The target is the dimerisation/phosphoacceptor domain-containing signal transduction histidine kinase from Chloroflexota, or possibly one domain of that protein.

Target sequence: MDVIDWTLFMHDQTKLNDFINQYTGKISDDLLHQVGHDIRAQLNNIIGNMQLIKLSLISDDFTDEERDTFIAEVIGAARVIDVIVEAALKTSQ

Starting binder sequence: DSEKALLKAIAQVNEAEDELEEKLKEYIENGPNGSYKDLKAILKDFRSQIIDIIEDFLEEVEQ

Every structure and effect on binding described here is a model's informed guess, and none has been measured.

Is E21R+I50M a gain, a loss or a wash for the binder? A large predicted loss against the starting design, which remains the template, the best design so far. Binder E21 forms a salt bridge with target R40, and binder I50 rests against target L43; the variant has no reliable bound structure. Charge repulsion or a poorly fitting methionine could be responsible, but this step cannot separate them.

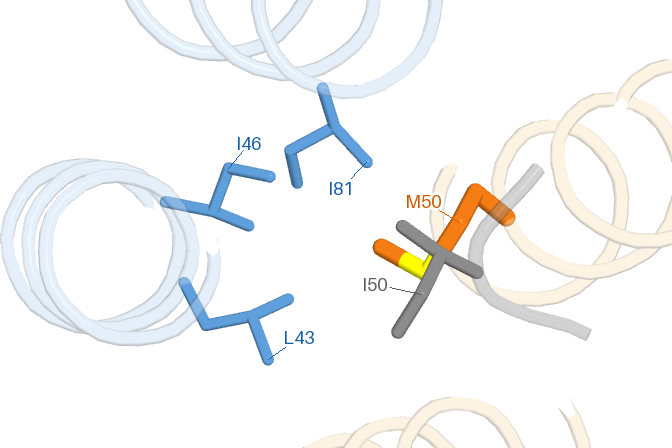
I50M is shown near target L43, I46 and I81, with the old side chain gray, the new one orange and target residues blue. The close-ups each come from a single predicted structure, whose polar contacts are dashed; some don't hold up in repeat predictions, and the text doesn't count them.

Keep or toss S2K, binding-wise? Toss; predicted binding worsens. Binder S2 only grazes target K54, L57 and I58, yet with lysine the model cannot place the binder confidently. A long, positive side chain may be unwelcome near target K54, though such faint contacts explain little.

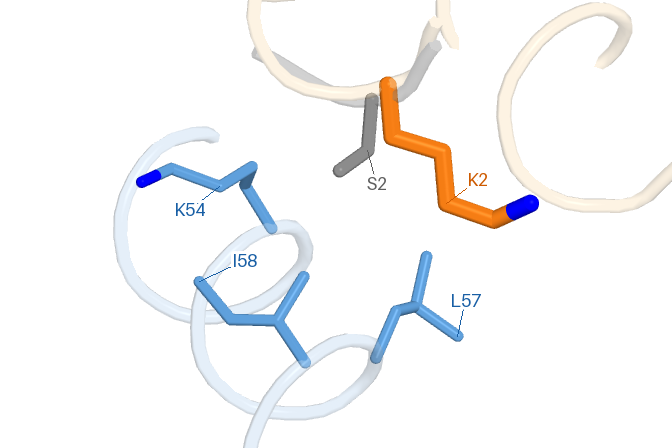
S2K is shown with target K54, L57 and I58.

True or false: E17V+Y27A boosts affinity for the target. False; predicted affinity falls sharply, and the binding mode becomes uncertain. In the template, binder E17 pairs with target R40 and touches target L43, while binder Y27 covers target L32. The substitutions remove a charge and an aromatic ring, and either could matter.

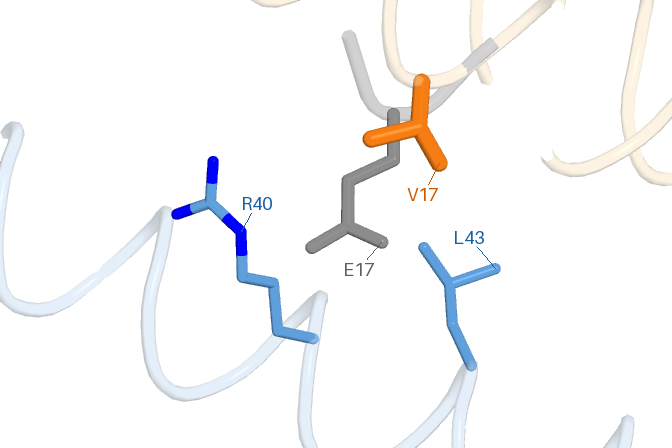
E17V is shown with target R40 and L43.

Does I50E+I54A hurt binding? Yes, modelled binding suffers badly, with no dependable complex. Binder I50 lies against target L43, and binder I54 against target W6, I46 and V74. Putting a charge on this greasy surface while cutting a neighbor down to alanine probably undermines the hydrophobic core.

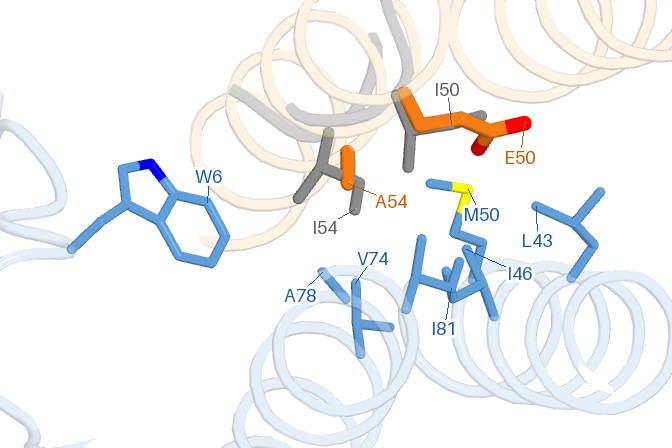
I50E+I54A is laid onto the earlier design's pose, among target W6, L43, I46, M50, V74, A78 and I81.

Is L43V+E55F likely to make the binder stickier? No, it is predicted to be far less sticky, and its placement is unresolved. Binder L43 normally reaches target V85 and L89, and binder E55 hydrogen-bonds to target W6. Valine has less reach and phenylalanine cannot make that bond, but their shares of the loss are unknown.

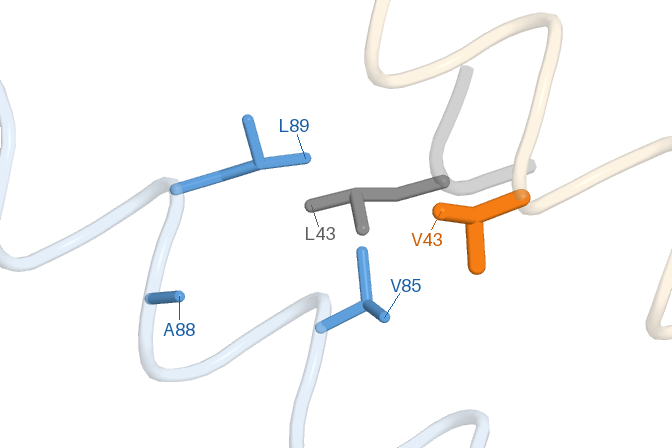
L43V is shown with target V85, A88 and L89.

Does E15A+F57L come out as a gain, a loss or a wash? A predicted loss, without a trustworthy bound structure. Binder E15 has no lasting contact with the target, whereas binder F57 sits against target M50 and I53. Losing the ring is the likelier cause, although it is not tested alone.

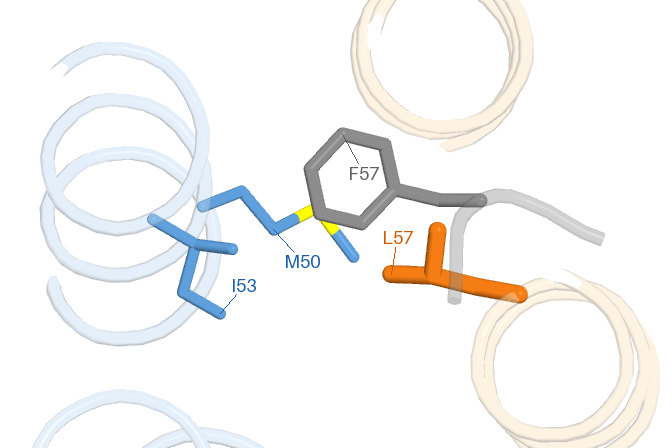
F57L is shown with target M50 and I53.

For binding, is I28R one to keep or toss? Either; predicted binding is about the same, and the template retains isoleucine. Binder I28 touches target L32. Arginine preserves that contact and adds a salt bridge to target D29, which may be worth little where water competes for both charges.

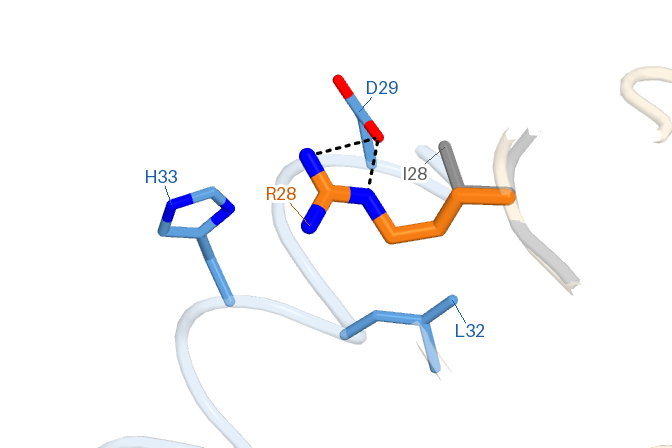
I28R is shown with target D29, L32 and H33.

True or false: L6H+F46N raises affinity. False; computed affinity drops steeply, and no convincing complex emerges. Binder L6 nestles against target M50, Q51 and K54, and binder F46 covers target I39 and L43. Both replacements are more polar, so they plausibly suit these largely nonpolar contacts poorly.

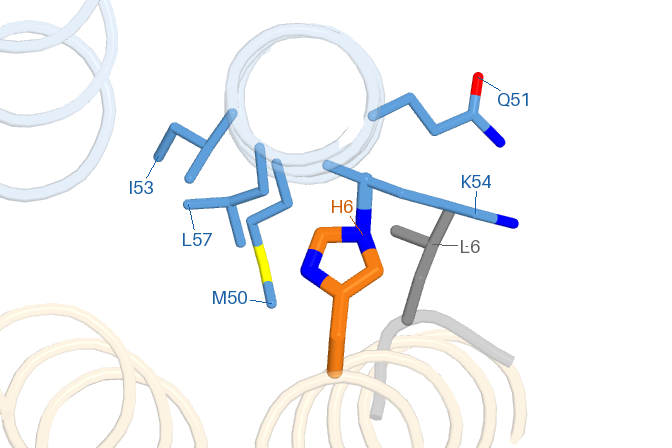
L6H is shown with target M50, Q51, I53, K54 and L57.

Would L6V+E59I harm binding? No, it is predicted to help, and this variant becomes the template. Binder V6 keeps leucine's contacts with target M50 and K54 but releases Q51. Binder position 59, previously without a regular partner, just brushes target D2.

Elsewhere, binder S2, L7 and I10 gain contacts with target L57, K54 and M50, respectively. Binder I10, L43 and I54 lose theirs with target I47, V85 and W6. The helices may settle better around the smaller valine, but neither substitution can claim the credit alone.

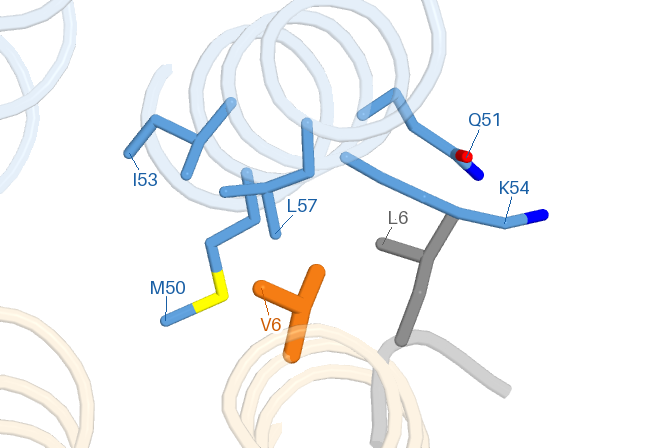
L6V is shown with target M50, Q51, I53, K54 and L57.

Should F46W+I51N make the binder stickier? No, the prediction is much weaker binding, with no settled arrangement. Binder F46 fits against target I39, L43 and I81, and binder I51 against target W6. Tryptophan may crowd the first site, while asparagine offers little hydrophobic surface to the second.

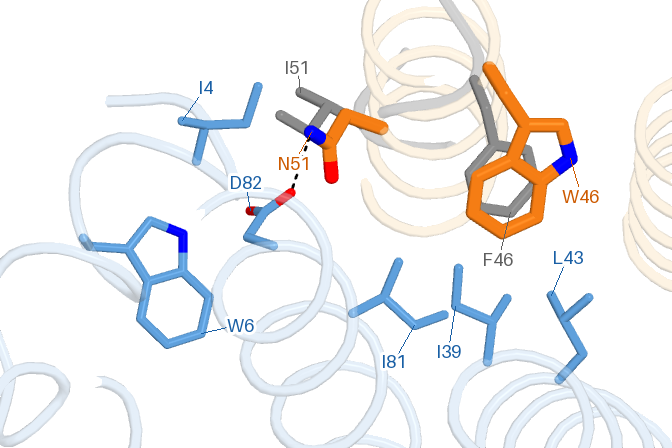
F46W+I51N is shown with target I4, W6, I39, L43, I81 and D82.

Gain, loss or wash: what does I10L bring? A large predicted loss. Binder I10 contacts target M50 and Q51 in this template, and with leucine the model loses confidence in the complex. The two side chains are equally large and similarly greasy, so shape, particularly isoleucine's branch next to the backbone, seems to matter.

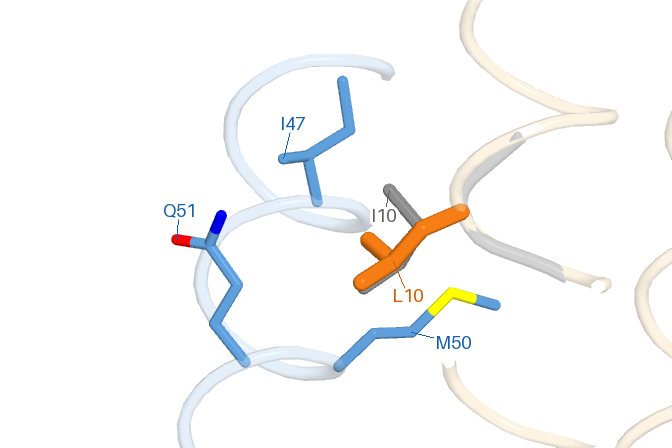
I10L is shown with target I47, M50 and Q51.

Keep or toss E21R on its own? Either; modelled binding is essentially unaffected, and the template stands. Binder E21 now only skims target R40, and arginine brings a like charge close without evident cost. This points toward I50M as the trouble in the first step, though that earlier template still had a salt bridge to lose.

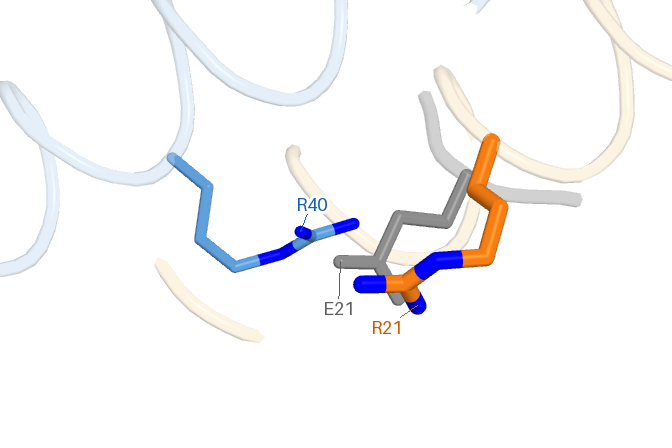
E21R is shown with target R40.

True or false: L43E+F57L strengthens binding. False; predicted affinity falls a long way, leaving the binder's position in doubt. Binder L43 touches target L89, a poor partner for glutamate, and binder F57 lies against target M50 and I53. Both variants carrying F57L fare worse, which suggests, without proving, that the ring is useful.

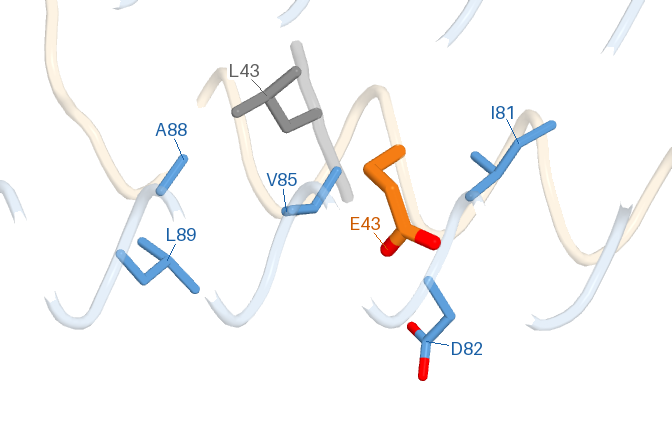
L43E is shown with target I81, D82, V85, A88 and L89.

Does binding suffer with E21T+I54V? No, it is predicted to improve, giving a new template. Binder T21 grazes target R40 as glutamate did, and binder V54 keeps isoleucine's contact with target V74, while binder I10 loses touch with target Q51. These contacts do not explain the gain. Valine does remain branched and hydrophobic, unlike the much smaller alanine tried earlier.

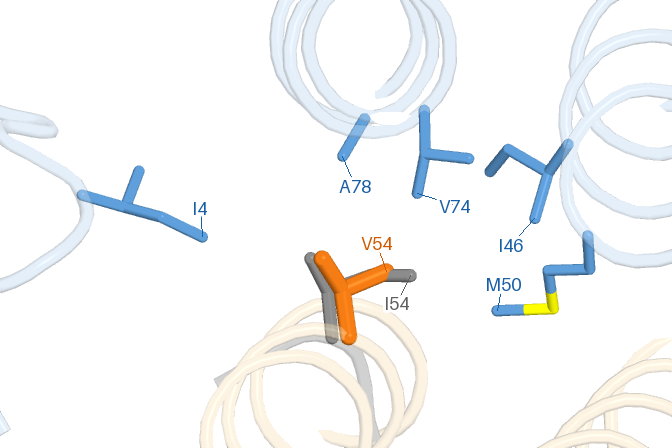
I54V is shown with target I4, I46, M50, V74 and A78.

Is I51F likely to tighten the binder's grip? Yes, it is predicted to bind more tightly, and it joins the template. Binder I51 reaches only target W6, whereas phenylalanine also covers target A78 and D82. The broad ring probably fills space beside the small alanine. Binder E17 and L58 also gain packing against target R40 and I71, respectively.

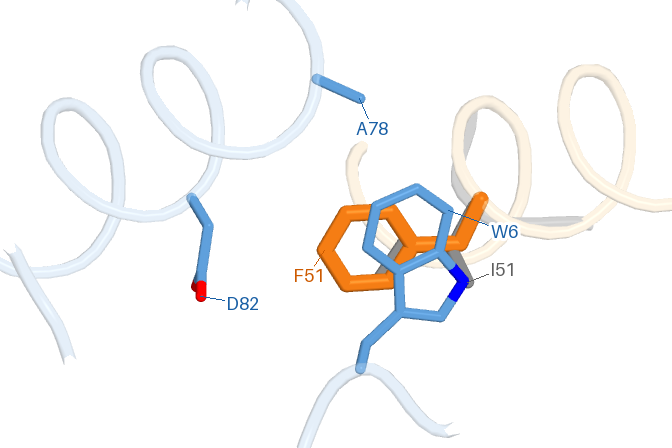
I51F is shown with target W6, A78 and D82.

Is L58V+I59K a gain, a loss or a wash? A predicted wash, so neither substitution is carried forward. Binder V58 keeps leucine's contacts with target I71 and I75 and adds I4, while position 59 makes no consistent contact with either side chain. Binder S2, V54 and F57 also pick up target L57, I75 and V74, respectively, but extra contacts need not mean a better design.

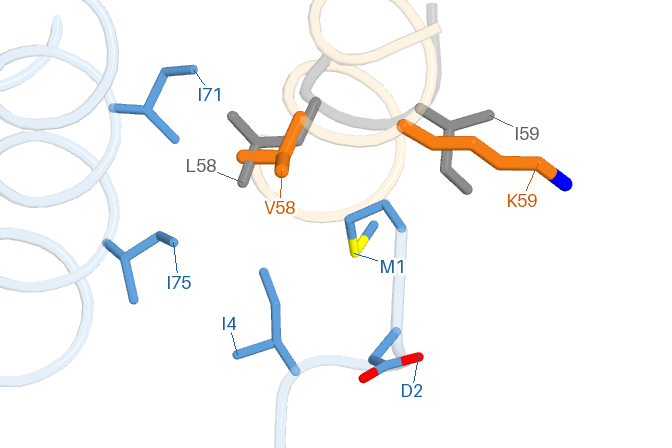
L58V+I59K is shown with target M1, D2, I4, I71 and I75.

Binding-wise, keep or toss I10V+L58V? Either; computed binding stays about level, and the template is unchanged. Binder V10 touches target I47 and M50 just as isoleucine does here, consistent with a preference for branching near the backbone. Binder V58 again adds target I4. Other contacts come and go, including the hydrogen bond from binder E55 to target W6, whose loss suggests it is not indispensable.

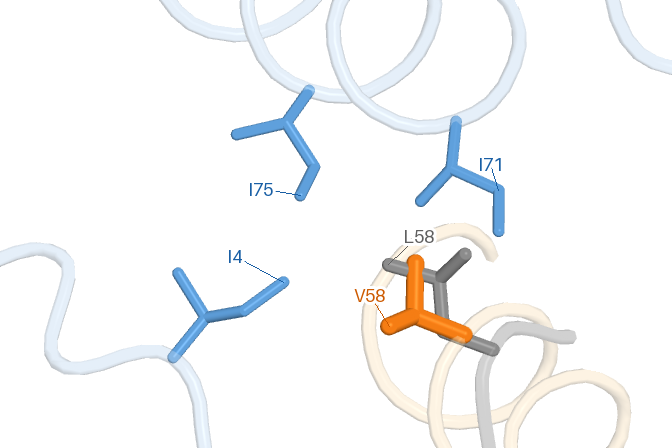
L58V is shown with target I4, I71 and I75.

The best design carries L6V+E21T+I51F+I54V+E59I. It is predicted to bind far better than the starting design, with a confidently modelled interface.

Final binder sequence: DSEKAVLKAIAQVNEAEDELTEKLKEYIENGPNGSYKDLKAILKDFRSQIFDIVEDFLIEVEQ

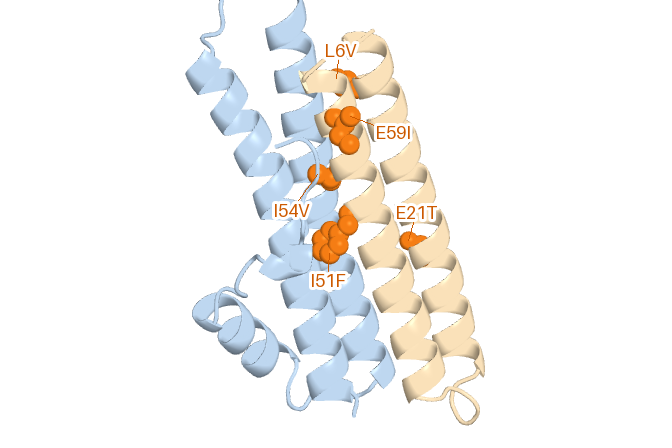
The final complex is shown with the target pale blue, the binder pale orange and the side chains that differ from the start as orange spheres.

Against this target, the predictions favor closely fitted hydrophobic side chains along both binder helices. On the first, they favor valine at 6 and isoleucine or valine at 10, facing the patch formed by target I47, M50 and K54. On the second, the clearest preference is phenylalanine at 51, across target W6, A78 and D82. Steps with paired substitutions also support retaining binder L43 against target V85 and L89, binder F46 and I50 around target L43, binder V54 against target V74, and binder F57 against target M50 and I53.

Binder E17 near target R40 and binder Y27 on target L32 look worth preserving, though they are only changed together. Binder Y36 hydrogen-bonds to target L89's backbone and to Q93, and binder R47 pairs with target D82, but neither is tested. Binder positions 21, 28, 58 and 59 appear tolerant.

The predictions argue against leucine at binder position 10 and lysine at 2. Less directly, they discourage polar or charged side chains in the hydrophobic core, alanine at 54, methionine at 50 and tryptophan at 46.